User: An isoleucine stands out in one loop of this target, a greasy side chain just ahead of a histidine, a proline and a phenylalanine. The protein is a cupredoxin domain-containing protein from Actinomycetes, possibly just one domain of it, and the binder is a nanobody.

Target: MTITVHVGAVVTWTNADQDSHTVTSVPPASQLQSPALNTSGVYRHTFTAAGTYAYLCTIHPFMTGTVVVTR

Starting nanobody: EVQLQASGGGFVQPGGSLRLSCAASGADFDKYIQGWFRQAPGKEREFVSAIKVRRGTTHYYADSVKGRFTISRDNSKNTVYLQMNSLRAEDTATYYCAWWEILPDEPPIFYWGQGTQVTVSS

Predicted complex (target, then binder):
Amino acid sequence: MTITVHVGAVVTWTNADQDSHTVTSVPPASQLQSPALNTSGVYRHTFTAAGTYAYLCTIHPFMTGTVVVTR
Amino acid sequence: EVQLQASGGGFVQPGGSLRLSCAASGADFDKYIQGWFRQAPGKEREFVSAIKVRRGTTHYYADSVKGRFTISRDNSKNTVYLQMNSLRAEDTATYYCAWWEILPDEPPIFYWGQGTQVTVSS
């Protein structure tokens, strides 16, 4: 899943599932480092630099996403 | 301290096969998820495959490699393997093995091996 936002945007992840998930940057990147989010858990991050930010769930590593940040 | 040694890369023609190995030292297999990521020039590092053995063995694959790649492990050698079949040009990348653990109250910690180059070309 890919989303595009502008620099300065706050992105909110909400876990709507019964399973726990994380929002974790694909290393070596480290901008996204959530703890495990239980049902209804929320993680927020403000993107301050343009770029492409890949992430995954470390519990379910096939669940991946990308945030594209533009100026 | 966990130390990872990846090997098995090389040149292969489309349709060919390679097997990558990731040997670990200082690690407790049951504590960690072990897997493979890859990074092509100019692209972000992406997930390829993982194996988790806590409460039974579970295998994970990226959609792009399902049916072509198989992850396995040999506990006696503390080694994880990625069998790559039906290779395509788009599989060309540096492949990195990784070990990470799931932490309930903290961000995950990753351990990485050195990359091994896989090149699929005519």
């Amino acid at each position: 899943m890919t989303i595009t936002v502008h620099v300065g945007a706050v992105v909110t992840w909400t876990n709507a599932d019964q399973d726990s998930h994380t929002v974790t940057s694909v290393p070596p990147a480290s901008q996204l480092q959530s703890p495990a989010l239980n049902t209804s858990g929320v993680y927020r991050h403000t993107f301050t630099a343009a770029g492409t930010y890949a992430y995954l769930c470390t519990i379910h590593p096939f669940m991946t996403g990308t945030v594209v940040v533009t100026r | 301290e966990v130390q990872l040694q990846a090997s098995g890369g090389g040149f292969v023609q489309p349709g060919g096969s390679l097997r990558l190995s990731c040997a670990a030292s200082g690690a407790d297999f049951d504590k960690y998820i072990q897997g493979w990521f890859r990074q092509a020039p100019g692209k972000e590092r992406e997930f390829v495959s993982a194996i988790k053995v806590r409460r039974g063995t579970t295998h994970y694959y990226a959609d792009s490699v399902k049916g072509r790649f198989t992850i396995s492990r040999d506990n006696s050698k503390n080694t994880v393997y990625l069998q790559m079949n039906s290779l395509r040009a788009e599989d060309t990348a540096t492949y990195y093995c990784a070990w990470w653990e799931i932490l309930p109250d903290e961000p995950p910690i990753f351990y990485w091996g050195q990359g091994t180059q896989v090149t699929v070309s005519s």

What is known about the pair?

Model: Every structure and binding effect here comes from computation, and none from laboratory measurement. The starting nanobody has no reliable placement on the target. It serves as the current lead until a mutant outperforms it. Swaps are always in the binder, and numbering runs sequentially along each chain, without an antibody scheme.

User: What does W100L/L103H do in CDR3?

Model: Predicted affinity falls. The mutant gives up a large aromatic ring and makes a leucine more polar, but neither it nor the start docks convincingly, so no contact explains the drop.

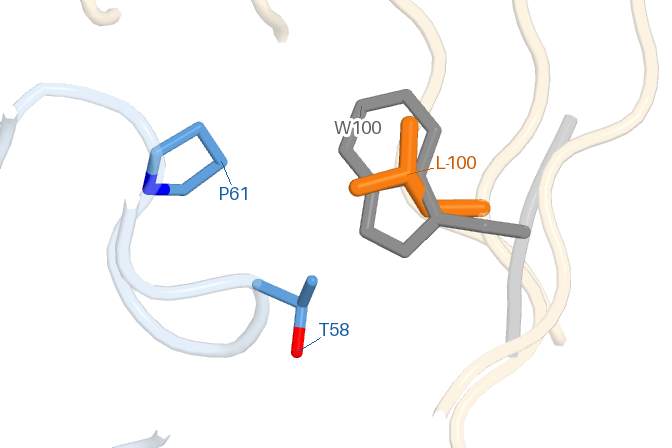
W100L beside target T58 and P61, with the old side chain in gray, the new one in orange and target residues in blue. Here and below, any dashes link polar atoms that lie close in one sampled model; only those that persist from model to model count as bonds in the text.

User: What about V53T/R55G in CDR2?

Model: This pair is predicted to be neutral. Adding a hydroxyl and removing a positive charge leaves the binding mode unresolved, and the start remains the current lead.

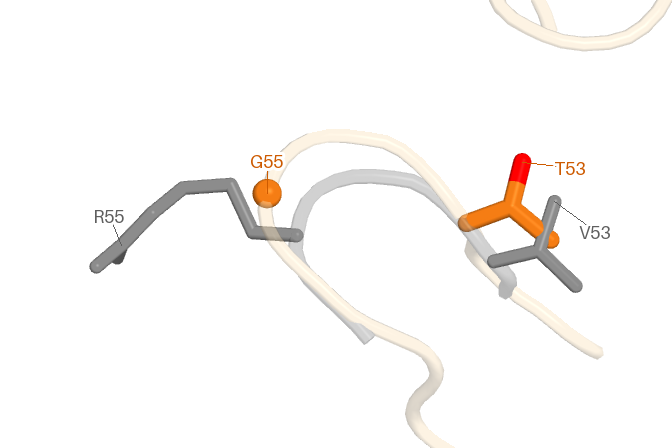
V53T/R55G, with no target residue near enough to draw.

User: And I102L/P104D/E106G in CDR3?

Model: Predicted affinity stays about level. Losing a proline and gaining a glycine should loosen the loop, and it still finds no definite position on the target.

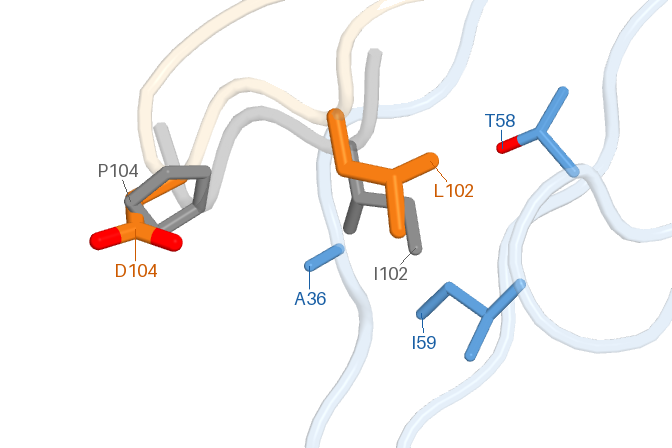
I102L/P104D with target A36, T58 and I59.

User: How does P104S/D105E fare in the same loop?

Model: It is predicted to be neutral. Binder S104 now grazes target P35 and A36, while E105 makes no lasting contact. Neither swap is kept.

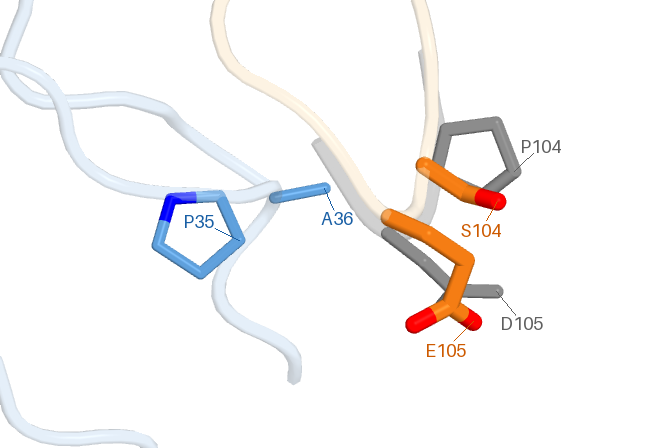
P104S/D105E with target P35 and A36.

User: What happens with I33Y/E106P, in CDR1 and CDR3?

Model: Predicted affinity rises, and this mutant becomes the current lead. Where there was no dependable pose, binder Y33 now rests against the loop isoleucine, target I59, and hydrogen-bonds to its backbone. Binder P106 lies against target P35. Tyrosine offers both a nonpolar ring and a hydroxyl, while proline may stiffen CDR3. Since they arrive together, neither gets sole credit.

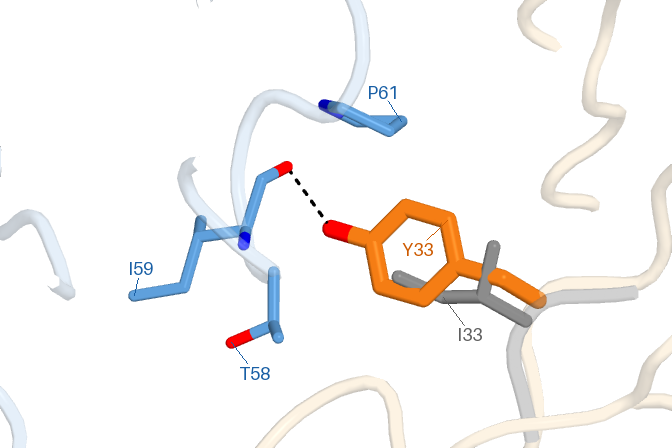
I33Y with target T58, I59 and P61.

User: What does Y33F/P107Q/F110Y do to that design?

Model: It is predicted to be deleterious, and the pose becomes uncertain. In the current lead, binder Y33 bonds to target I59, binder P107 touches target Q33, and binder F110 covers target P27 and T58. All three positions change at once, so the cause is unclear.

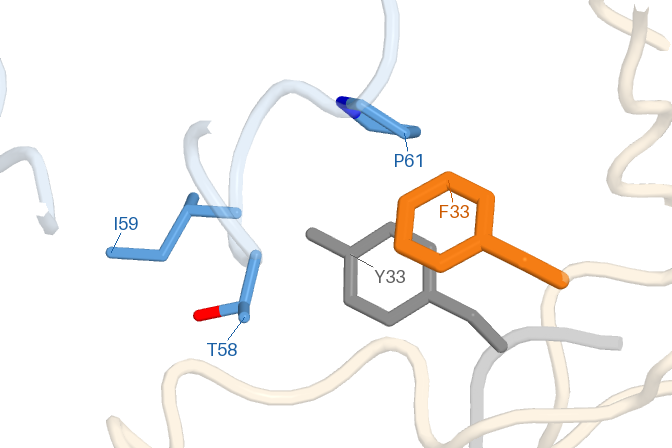
Y33F with target T58, I59 and P61.

User: And Y33F/F110I?

Model: Predicted affinity hardly moves, so the current lead stands. Binder F33 lacks the hydrogen bond but contacts target I59 and P61, and I110 meets target T24 instead of P27 and T58. In the framework, binder R45 picks up target P27 while binder Y60 lets go of target P61. The hydroxyl seems dispensable here, perhaps because new packing compensates.

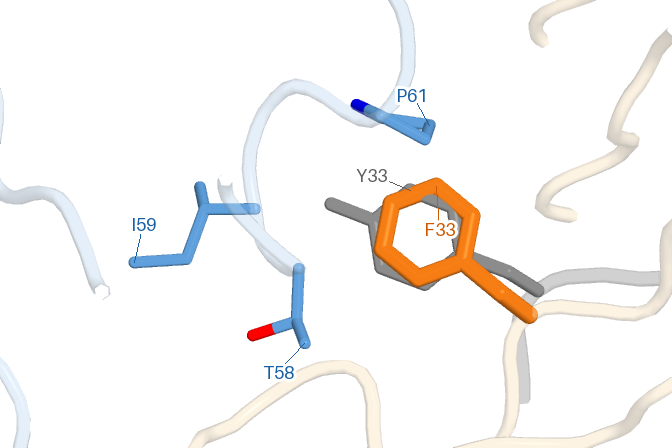
The Y33F swap near target T58, I59 and P61.

User: How about Q34L/F110W, in CDR1 and CDR3?

Model: Predicted affinity rises sharply, making this the current lead. Binder W110 keeps the contact with target P27 and reaches L56 in place of T58. Binder I102 gains a backbone hydrogen bond to target T58, and binder L103 and P104 meet target I59 and T22, respectively. The broader ring plausibly suits this nonpolar patch. Position 34 has no stable target contact before or after, though leucine could help indirectly.

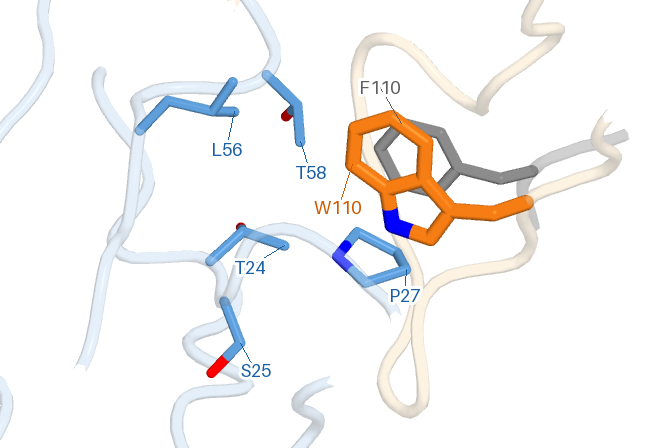
F110W with target T24, S25, P27, L56 and T58.

User: What comes of Y33F/W100H/P104L?

Model: The combination is predicted to be strongly deleterious, with no trustworthy pose left. In the current lead, binder Y33 and W100 hydrogen-bond to the backbone of target I59 and T58, respectively, and both touch target P61. Binder P104 rests on target T22. Disturbing both aromatic residues may undo the grip on this loop, although the proline swap could contribute.

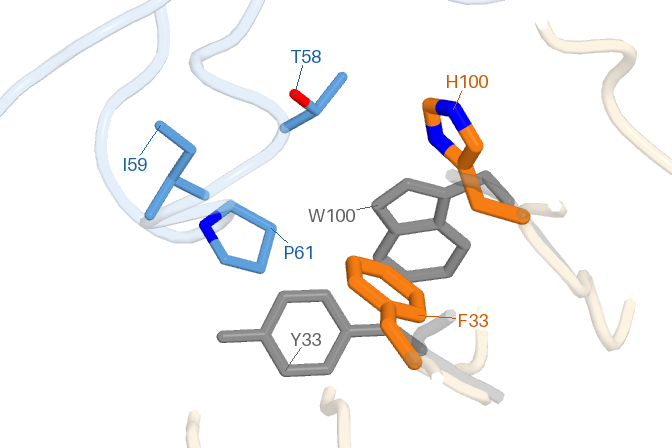
Y33F/W100H laid onto the earlier design's pose, with target T58, I59 and P61.

User: What if the swaps are Y33W/W100N?

Model: Predicted affinity falls steeply, and again the docking is unresolved. Asparagine can hydrogen-bond but cannot cover target T58 and P61 as binder W100 does. Tryptophan at 33 is also bulkier than tyrosine and places its donor differently. Either could be responsible.

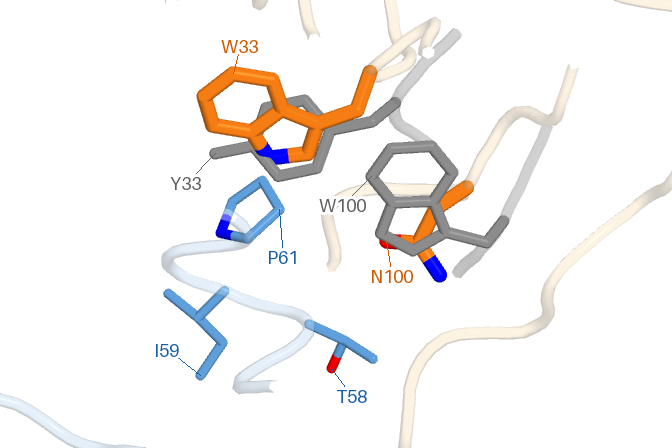
Y33W/W100N with target T58, I59 and P61.

User: And Y33F/P108I?

Model: This mutant is predicted to be deleterious. Binder F33 still touches target I59 and P61, without the hydrogen bond. Binder I108 keeps the proline's contact with target T24 and trades packing against target Q33 for a backbone hydrogen bond. However, binder I102 loses its bond to target T58, and both I102 and L103 leave target I59, suggesting a less snug CDR3.

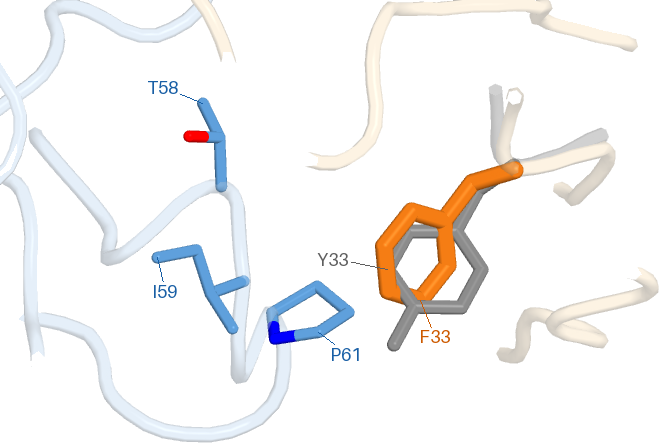
Y33F alongside target T58, I59 and P61.

User: What does Y33I/P106L do?

Model: Predicted affinity falls a long way. Binder I33 touches target I59 but loses the hydrogen bond and P61. Binder L106 only brushes target P35, where proline sat against Q33 and P35. CDR3 gains some contacts and loses others, and binder E44 leaves target A54. The mutant removes both residues that came in with the first improvement, so the drop supports their joint value.

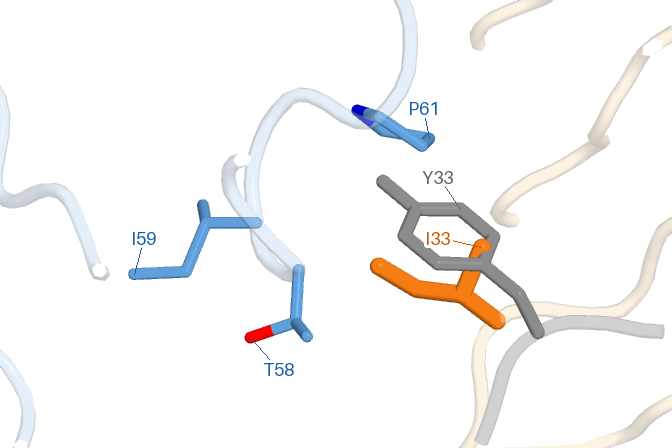
Y33I with target T58, I59 and P61.

User: What about R54S/E101K/I109E, in CDR2 and CDR3?

Model: These swaps are predicted to be beneficial, and the mutant becomes the current lead. None of the new side chains holds a contact with the target, and of the old ones only binder E101 skimmed target T58. Elsewhere, binder I102 and W110 gain packing against target T58, and binder P106 adds target S34. The backbone bond from I102 disappears, as do the contacts of L103 and P104. Altered charges may reshape CDR3, but the contacts do not clearly explain the gain.

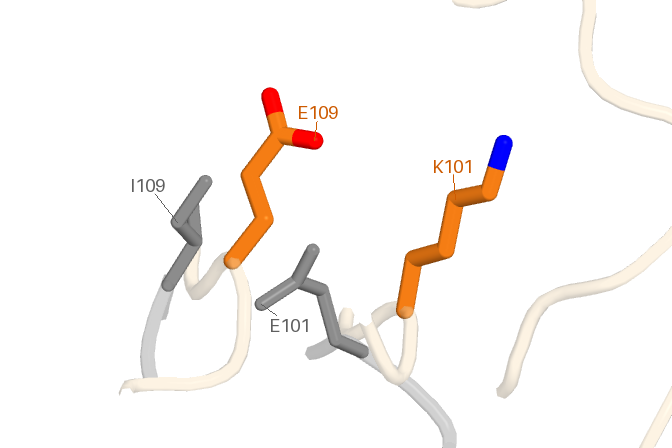
E101K/I109E, with no target residue close enough to show.

User: How does I102W/P107M fare in CDR3?

Model: A large fall in affinity is predicted. Binder W102 stays against target I59 and swaps packing on T58 for a backbone hydrogen bond. Binder M107 engages target Q33 more fully than proline did, and binder L103 and P104 gain contacts. Yet binder P106 loses target Q33, S34 and P35 altogether. Extra bulk or the missing proline may pull the loop out of position.

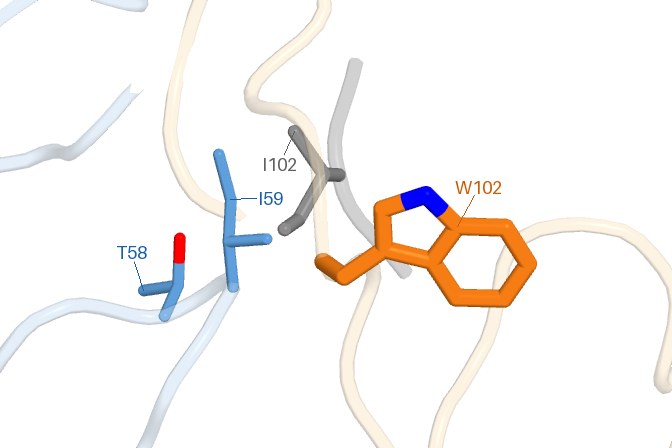
I102W with target T58 and I59.

User: What does Y33I/P106L do on this newer lead?

Model: It is again predicted to be strongly deleterious. Binder I33 contacts target I59 without the hydrogen bond, and L106 retains none of the proline's hold on target Q33 through P35. Binder E44 also parts from target A54. Leucine's nonpolar character apparently does not reproduce the fit of proline, though the two swaps remain inseparable.

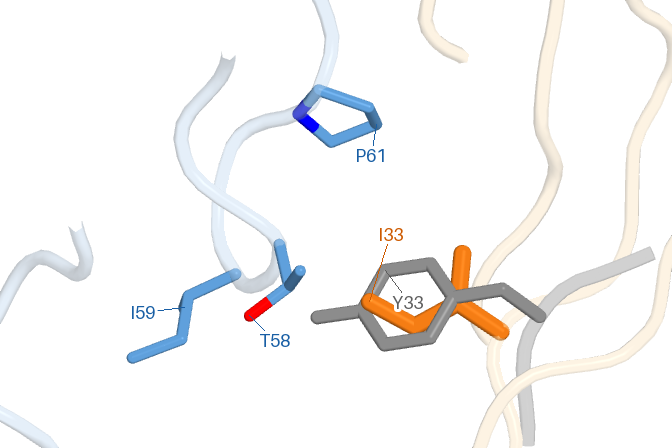
The Y33I swap near target T58, I59 and P61.

User: And Y33T/P107E?

Model: Predicted affinity falls heavily. Threonine has a hydroxyl but is probably too short, since binder T33 no longer holds target I59. Binder E107 only grazes target Q33, as proline did. Binder I102 exchanges packing on target T58 for a backbone bond, and L103 and P104 gain contacts, while binder E44 and P106 lose target A54 and Q33, respectively.

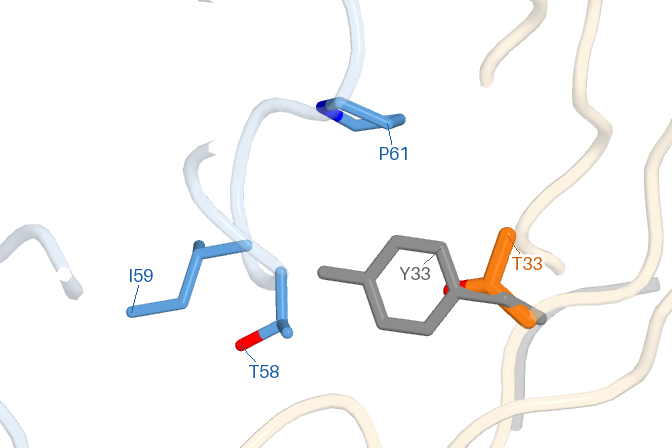
Y33T with target T58, I59 and P61.

User: What happens with Y33V/W110I?

Model: The pair is predicted to be highly deleterious, and the nanobody shifts on the target. Binder V33 touches target P61 instead of I59, whose backbone now bonds to binder K52. Binder I110 contacts target T24, L56 and T58 but misses P27, and framework F37 and E44 lose target V26 and A54. Isoleucine at 110 was tolerated alongside F33 in an earlier lead, so shrinking both rings together may be the problem.

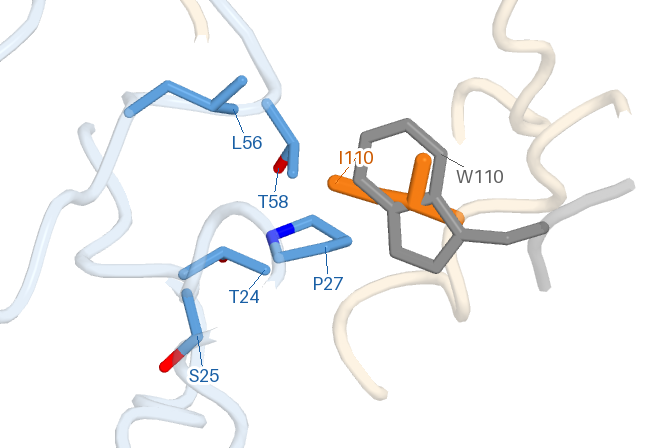
W110I with target T24, S25, P27, L56 and T58.

User: What about Y33N/I102Y/P106K?

Model: Predicted affinity falls sharply, and no convincing pose remains. The swaps replace both binder Y33 and I102, which touch target I59, and put a flexible, charged lysine where binder P106 met target Q33 through P35. Their individual costs are unknown.

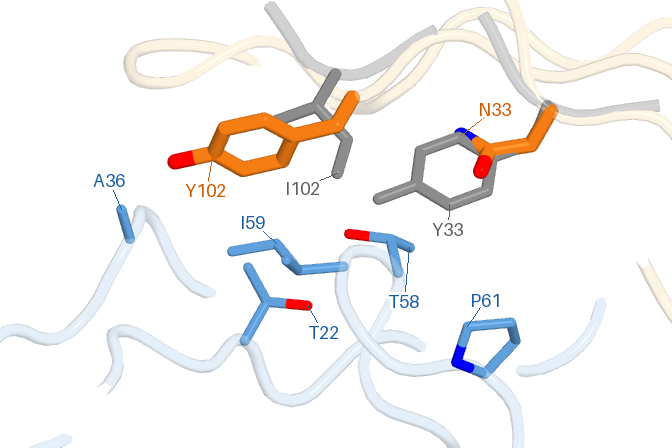
I102Y/Y33N with target T22, A36, T58, I59 and P61.

User: Which design comes out best overall?

Model: The one carrying I33Y/Q34L/R54S/E101K/E106P/I109E/F110W. Its predicted affinity is far above that of the start, and its interface is modelled with confidence.

Final nanobody: EVQLQASGGGFVQPGGSLRLSCAASGADFDKYYLGWFRQAPGKEREFVSAIKVSRGTTHYYADSVKGRFTISRDNSKNTVYLQMNSLRAEDTATYYCAWWKILPDPPPEWYWGQGTQVTVSS

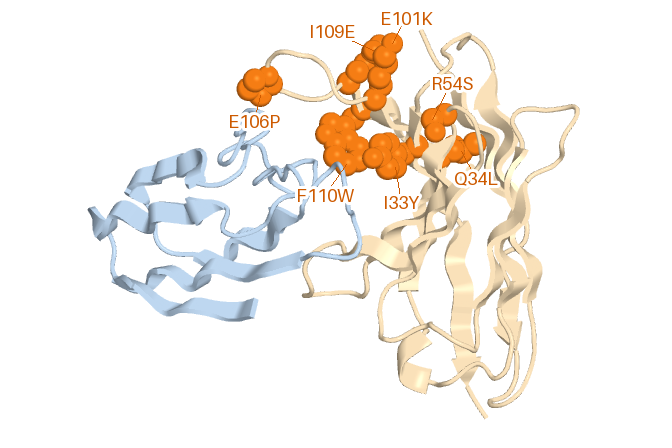
The whole final complex, with the target in pale blue, the binder in pale orange and side chains that differ from the start as orange spheres.

User: So what does this target want from a binder?

Model: The predictions favor aromatic and nonpolar cover for the target loop from T58 to F62, with hydrogen bonds to its backbone. Binder Y33 and W100 supply both, I102 lies against target T58 and I59, and framework F47 and Y60 cover target P61 and F62. Tyrosine is the best-supported choice at 33, with phenylalanine tolerated in one combination.

They also favor a broad ring at binder 110, against target P27 and T58, and prolines at binder 106 and 108, meeting target Q33 through P35 and T24, respectively. The framework completes the surface, with binder F37 against target V26 and L56, R45 against V26, W112 against P27, and E44 against T52 and A54.

The predictions argue against small side chains at binder 33, replacing W100, bulky rings at 102 and giving up the prolines at 106 to 108. Each of these comes from combined swaps, so the evidence against any single one is provisional. Charged swaps fare best at binder 101 and 109, where they stay clear of the interface.